The target was a YdhG-like domain-containing protein from Gammaproteobacteria. Its binding site lay mainly along the helices near the N-terminus and the short loop between them.

Target sequence: MKTEIYDKLDTYPLTAAQHFRTIRNLIFAVAKENALGEVEESLKWNEPSYRTKGGSTVRIDWKNKEPEHIKVYFHCQSVLVETFREIYPDEFIYEGKRAIVIALTGNMNTAALAHCLTLALKYHSIKTLPLLGA

Starting nanobody (VHH): QLQLVESGGGLVQAGGSLRLSCTASGRTYEMGWFRQGPGKEREFVALITWDGGSTYYADSVKGRFTISRDNAKNTLYLQMNSLKSEDTAVYYCAAGVYDSRTGLYRTYWGKGTRVTVSS

Structure prediction before any mutation:
């Protein structure tokens, strides 16, 4: 994890930072399992950002304005969140076409989230398939 | 500028136990334990809320480690049982401080205490 990401995490409550690390670990795990190559980790617009060569960028952030949630952001012009809403209508809260909203209390459905992250990281090769091939 | 001092690390045989302590120089909100093994990134171990009402553990330590806090002493504990070689790491205390005026959190870190589990 890069120094700038560590510094960003120090601005999160520990509960949010723990959720961030879980989501980040899922990103690296699905990239490895699906042989997607190197995960590019960076800070884009002050938000931790993750990208593979063939995928759409995934961003993760906690915001003071919504202290009880952490969000996973996807490109709003993609069909990613629209697809997630169709295949997982009851697993997550969604914000428009841009985010999965995860409560900091309760259990995270890591299996469903890993599937959503896989679709994002493979997006370029699957974007024309019905429901992204899900 | 919060200061955190860990203690209780050392060398222990696999299957053994250790208790880590971390004393804070002032009031804290959330507190937690993180660890960094050789050649690895720092990873989450356990977290406790300020009121002690909620605890969270990494899957790798559930059932073996217990986090607790004594707010009267500003002290965080980690009871580590059934230790494995995989638990060998530097263990770091972390504490969140909430500034109610700005609404900002800041996490402070201790310098760490080394735990070595020999087989």
């Amino acid at each position: 994890m890069k120094t700038e990401i560590y510094d960003k995490l120090d601005t999160y409550p520990l509960t949010a930072a723990q959720h961030f690390r879980t989501i980040r670990n899922l990103i690296f795990a699905v990239a490895k399992e699906n042989a997607l190559g190197e995960v590019e980790e960076s800070l884009k617009w002050n938000e931790p950002s993750y990208r593979t060569k063939g995928g759409s960028t995934v961003r993760i952030d906690w915001k003071n304005k919504e202290p009880e949630h952490i969000k996973v952001y996807f490109h709003c012009q993609s069909v990613l969140v629209e697809t997630f809403r169709e295949i997982y209508p009851d697993e997550f809260i969604y914000e428009g076409k841009r985010a999965i909203v995860i409560a900091l209390t309760g259990n995270m459905n890591t299996a469903a989230l890993a599937h959503c992250l896989t679709l994002a990281l493979k997006y370029h090769s699957i974007k024309t398939l019905p429901l992204l091939g899900a | 500028q919060l200061q955190l001092v860990e203690s209780g690390g050392g060398l222990v045989q696999a299957g053994g136990s250790l208790r880590l302590s971390c004393t804070a120089s002032g009031r804290t909100y959330e507190m937690g334990w993180f660890r960094q093994g050789p050649g690895k990134e720092r990873e989450f171990v356990a977290l406790i809320t300020w009121d002690g009402g909620s605890t969270y553990y990494a899957d790798s330590v559930k059932g073996r480690f217990t986090i607790s806090r004594d707010n009267a002493k500003n002290t965080l504990y980690l009871q580590m049982n059934s230790l494995k070689s995989e638990d060998t790491a530097v263990y770091y205390c972390a504490a969140g401080v909430y500034d109610s005026r700005t609404g900002l959190y800041r996490t402070y870190w201790g310098k760490g205490t080394r735990v070595t589990v020999s087989s």

All structures and binding effects here were computed, and it would take experiments to confirm them. Residues are numbered sequentially along each chain, without an antibody numbering scheme, and every mutation was in the binder.

In the starting model, binder Glu30, Phe34 and Leu47 gathered around target Leu14, while binder Tyr105, Thr107 and Trp109 lay along target Asp10 to Pro13. Binder Phe44 rested on target Gln18, and binder Glu41 formed a salt bridge with target Arg24.

The first variant carried p.Gly96Asn, at a glycine that only grazed target Leu14. With this mutation, the binder was predicted to bind far better, and the variant became the current lead. Asn96 made only light contact with target Tyr12, Pro13 and Leu14. Elsewhere, binder Glu30 met target Pro13 but lost a hydrogen bond to Thr15, binder Tyr56 settled against that threonine, and the binder's Thr102 gained a backbone hydrogen bond to target Asn64. The benefit may have come from this broader adjustment.

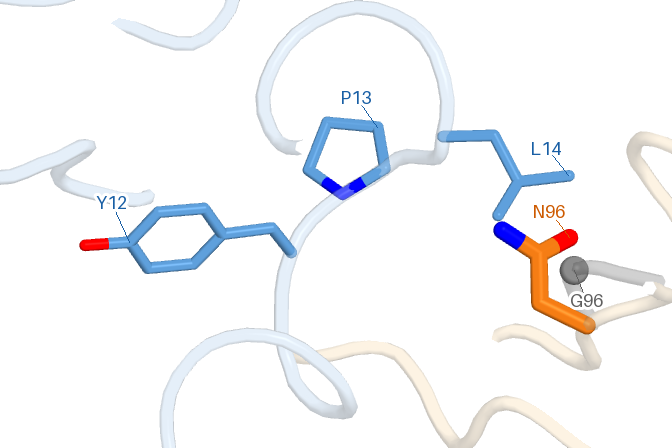
Close-up of p.Gly96Asn, with the old side chain gray, the new one orange, and target Tyr12, Pro13 and Leu14 blue. The close-ups each come from a single predicted structure, whose polar contacts are dashed; the text follows the consensus of the predictions, so the two can differ.

Next, p.Glu30Asp shortened a glutamate that lay against target Pro13 and Leu14 and hydrogen-bonded to the Leu14 backbone. For predicted binding this was beneficial, and it was kept. Asp30 retained only the packing against Leu14, but binder Asn96 now pressed on target Pro13 and hydrogen-bonded to the Tyr12 and Leu14 backbone. The shorter acid probably gave the asparagine's amide room to engage the loop.

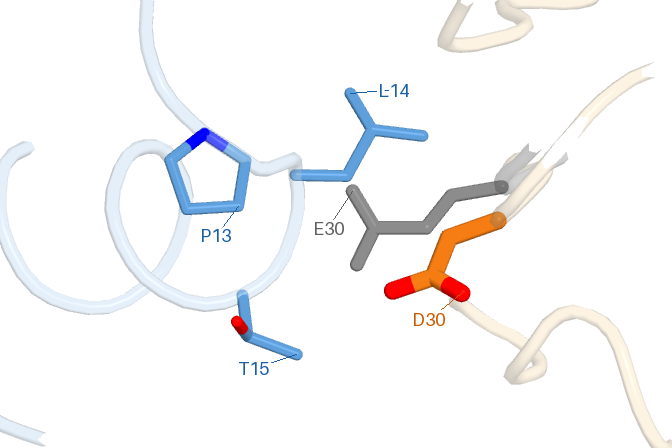
The p.Glu30Asp mutation beside target Pro13, Leu14 and Thr15.

The p.Tyr29Gly mutation removed a ring with no consistent target contact. When it was introduced, the modelled complex was tighter, making this triple mutant the current lead. Gly29 had no consistent contact either, although binder Glu41 gained packing against target Met1. The contacts did not clearly explain the gain.

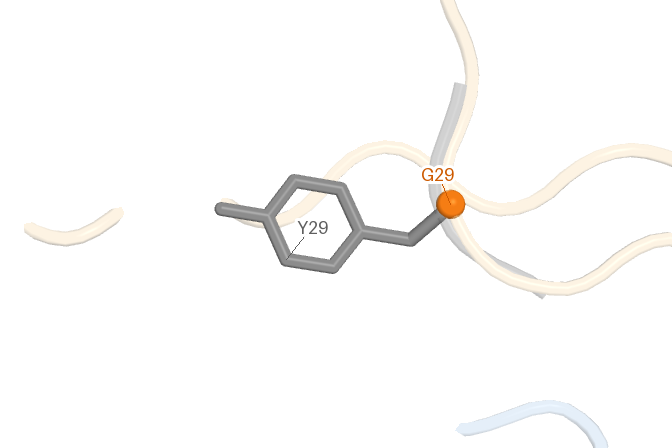
The p.Tyr29Gly site, with no target residue near enough to draw.

In p.Asn96Trp, an indole replaced the amide that bonded to the backbone of target Tyr12 and Leu14. The change seemed to hurt predicted binding and was dropped. The binder adopted a different pose, with Trp96 against target Thr15, Leu104 and Thr105, hydrogen-bonding to Thr15 and the Leu104 backbone. Presumably the large ring could not reproduce asparagine's fit against the loop.

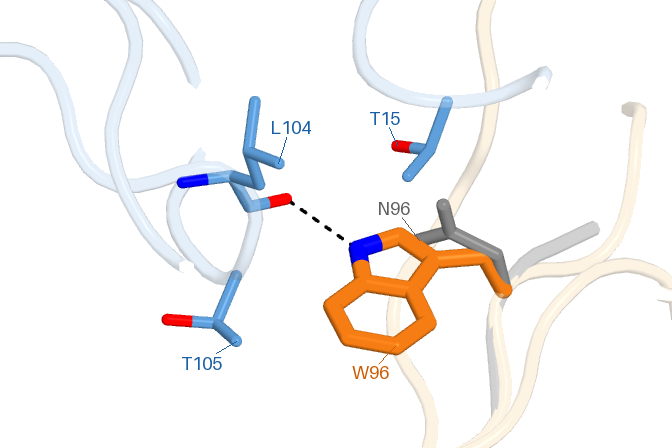
The p.Asn96Trp mutation with target Thr15, Leu104 and Thr105, the old binder overlaid on the new pose.

Then came p.Gly32Ile, at another glycine just brushing target Leu14. Predicted affinity worsened, so glycine stayed. Ile32 did pack against Leu14, but binder Glu41 lost its packing on target Met1, and binder Arg42 lost a backbone hydrogen bond to target Arg21. The added bulk may have bought one local contact by displacing others.

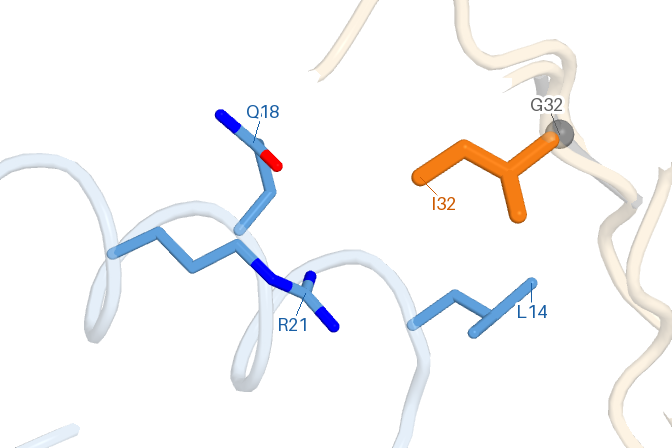
The p.Gly32Ile mutation near target Leu14, Gln18 and Arg21.

Binder Leu104 lay against target Thr11 and Asn64, and p.Leu104Asn made it polar. With that swap, the binder was expected to bind about equally well, and the current lead stood. Asn104 hydrogen-bonded to Asn64, which plausibly offset the lost packing.

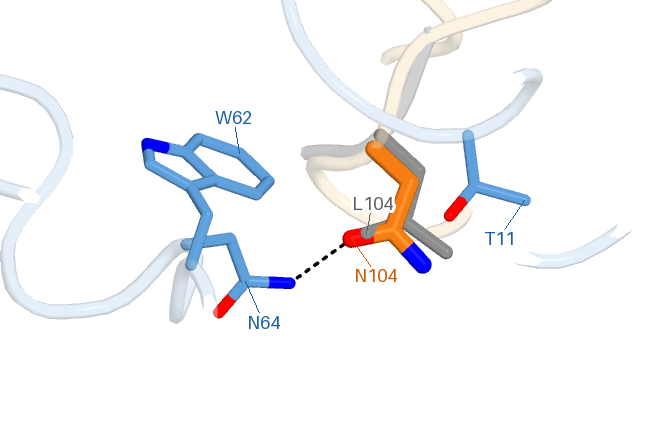
The p.Leu104Asn mutation with target Thr11, Trp62 and Asn64.

The p.Tyr105Trp mutation enlarged a residue that packed against target Tyr12, Pro13 and Trp62 and shared a backbone-to-backbone hydrogen bond with Thr11. It was harmful to computed binding and was not kept. Trp105 preserved all of this except the contact with Trp62, suggesting that the fused ring fitted that surface less well.

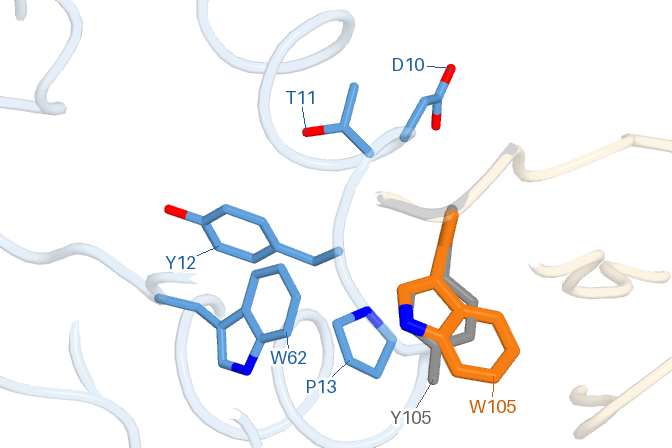
The p.Tyr105Trp mutation against target Asp10 to Pro13 and Trp62.

With p.Arg106Lys, one positive side chain replaced another that only skirted target Asp10. The modelled complex was essentially no different in strength, and arginine stayed. Lys106 made the same marginal contact, so the particular cation probably mattered little.

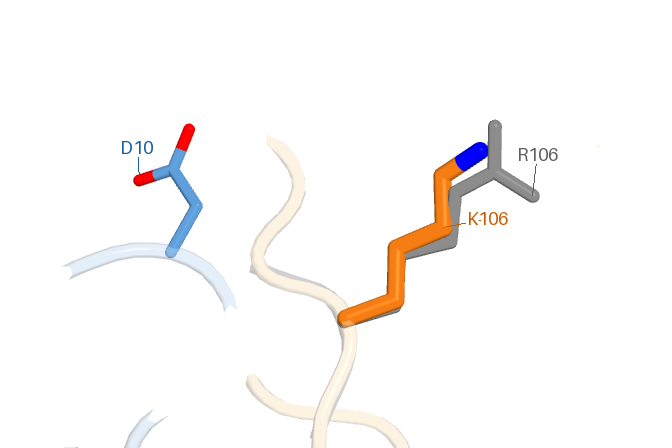
The p.Arg106Lys mutation beside target Asp10.

The p.Tyr105Phe variant took the hydroxyl off the ring lying on target Tyr12, Pro13 and Trp62. This seemed to do little to predicted binding, and the current lead was unchanged. Phe105 kept that packing and the backbone bond to target Thr11, implying that the hydroxyl was dispensable.

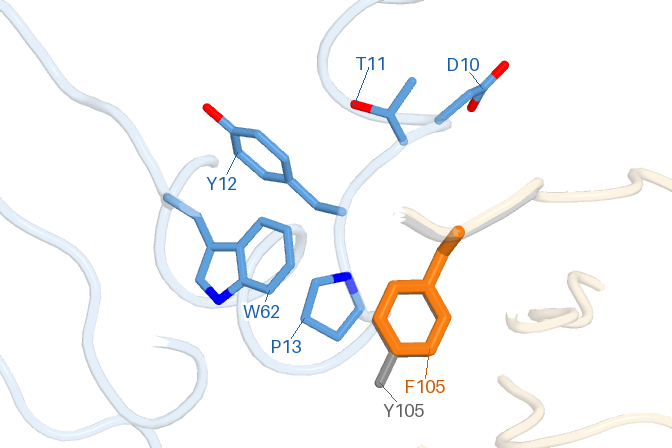
The p.Tyr105Phe mutation against target Asp10 to Pro13 and Trp62.

Next was p.Met31Lys, at a methionine in glancing contact with target Leu14. Computed affinity was roughly maintained, and the mutation was not carried forward. Lys31 was just as peripheral, which likely explained why a charge was tolerated.

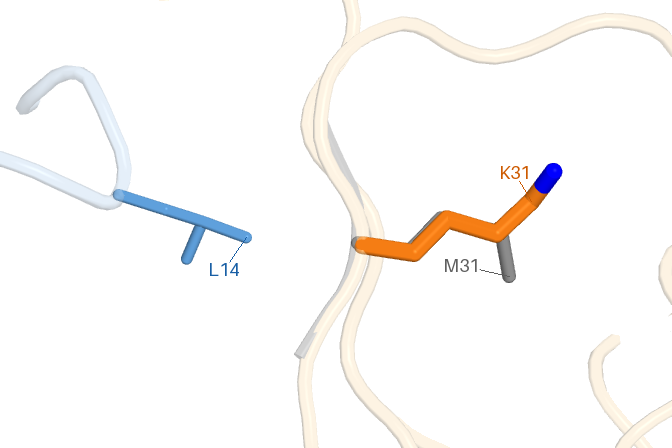
The p.Met31Lys mutation near target Leu14.

The p.Trp50Gly mutation deleted a large side chain that had no lasting contact with the target. Without it, the binder was predicted to bind about as well, and the current lead kept its tryptophan. Gly50 also made no lasting contact, so the position apparently contributed little to the interface.

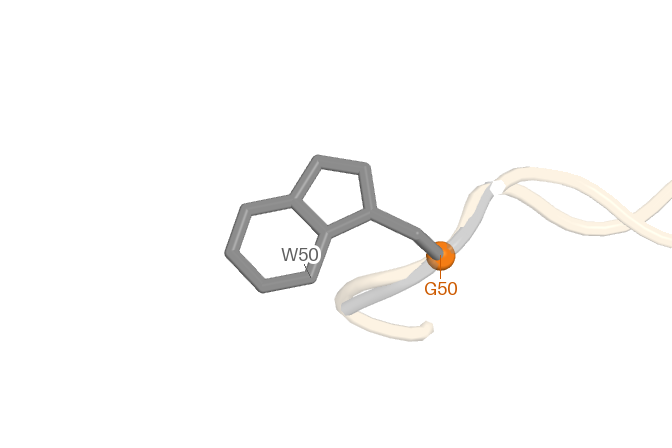
The p.Trp50Gly site, with no target residue close enough to show.

In p.Tyr105Leu, a branched aliphatic side chain replaced the ring spanning target Tyr12, Pro13 and Trp62. For predicted binding this was very harmful, and it was discarded. Leu105 held only Pro13 and lost the backbone bond to target Thr11. Binder Asp30 also came off target Leu14, and binder Thr102 and Leu104 lost their contacts with target Asn64. A flat six-membered ring seemed to seat the surrounding loop in a way leucine could not.

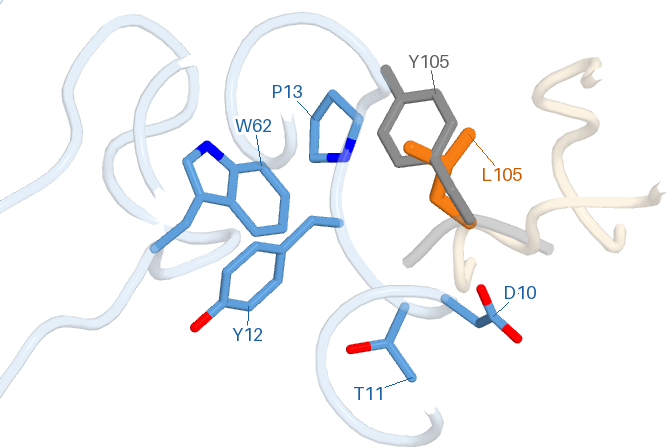
The p.Tyr105Leu mutation against target Asp10 to Pro13 and Trp62.

The p.Tyr56His mutation altered a ring that by now only brushed target Thr15, Leu104 and Thr105. When it was introduced, the complex was predicted to be about as tight, and tyrosine was retained. His56 had no stable target contact, so those light touches were probably worth little.

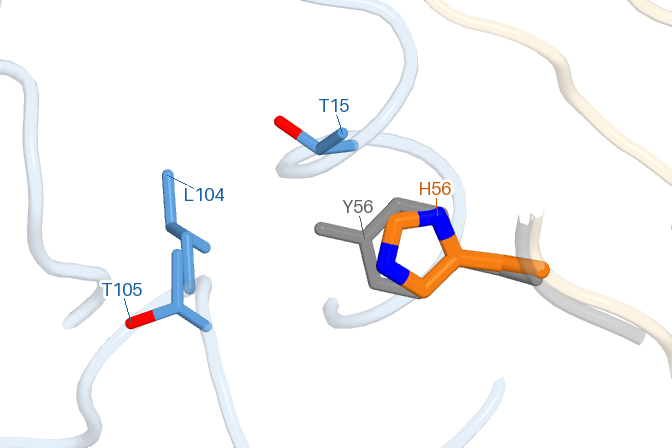
The p.Tyr56His mutation near target Thr15, Leu104 and Thr105.

The p.Asn96Ile variant put a branched hydrocarbon where asparagine packed against target Pro13 and Leu14 and bonded to the loop's backbone. The change appeared to hurt predicted binding badly and was rejected. No reliable pose emerged, so new contacts could not be read, but isoleucine's inability to form side-chain hydrogen bonds was a likely cause.

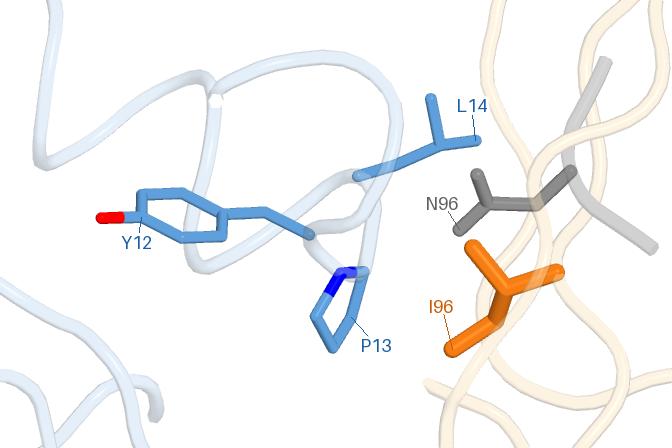
The p.Asn96Ile mutation with target Tyr12, Pro13 and Leu14.

Then p.Asn96Met exchanged the same amide, bonded to target Tyr12 and Leu14, for a flexible, unbranched side chain. Expected affinity worsened sharply, and asparagine stayed. The binder again could not be placed with confidence, which suggested that the missing amide mattered more than branching.

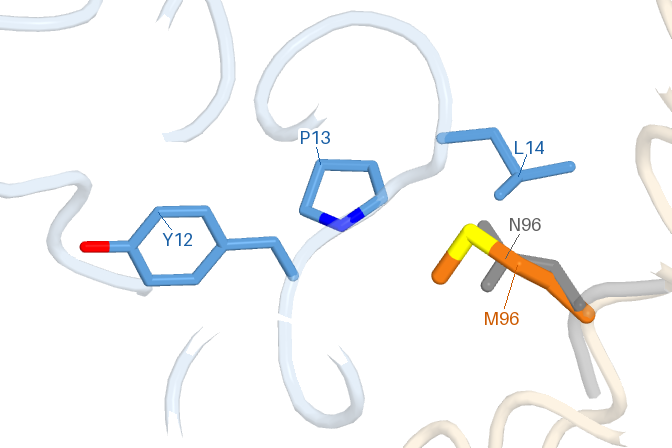
The p.Asn96Met variant overlaid on the earlier pose, with target Tyr12, Pro13 and Leu14.

The p.Thr107Asp mutation changed a threonine that packed against target Asp10 and hydrogen-bonded to its backbone through both main chain and side chain. With aspartate there, the binder was predicted to bind far worse, and the variant was set aside. Its pose was too uncertain to interpret. Losing the hydroxyl and placing a negative charge beside Asp10 could both have contributed.

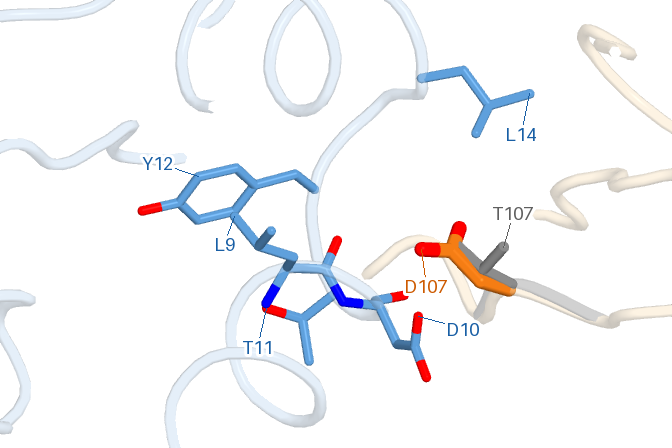
The p.Thr107Asp variant overlaid on the earlier pose, with target Leu9 to Tyr12 and Leu14.

The best design overall combined p.Gly96Asn, p.Glu30Asp and p.Tyr29Gly. It had a confidently modelled interface and was predicted to bind far better than the start.

Final sequence: QLQLVESGGGLVQAGGSLRLSCTASGRTGDMGWFRQGPGKEREFVALITWDGGSTYYADSVKGRFTISRDNAKNTLYLQMNSLKSEDTAVYYCAANVYDSRTGLYRTYWGKGTRVTVSS

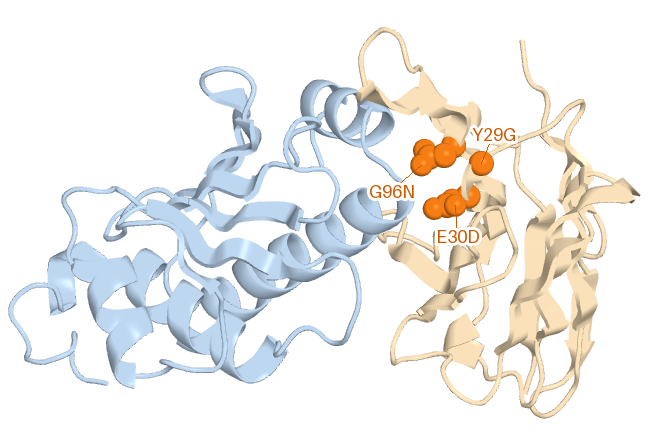
The whole final complex, with the target pale blue, the binder pale orange and the side chains that differ from the start as orange spheres.

Taken together, the predictions favored a binder that followed target Asp10 to Leu14 closely and hydrogen-bonded to its backbone. On the binder, that meant asparagine at 96, threonine at 107, and tyrosine or phenylalanine at 105 to span target Tyr12, Pro13 and Trp62. Smaller residues were preferred at three other binder positions: aspartate at 30 and glycine at 29 and 32. Binder Phe34, Glu41, Phe44, Leu47 and Trp109 supplied further contacts but were never varied, while binder positions 31, 50, 56, 104 and 106 each tolerated the one substitution tried. The models argued against hydrophobic replacements at 96, leucine or tryptophan at 105, added bulk at 32, and an acid at 107 facing target Asp10.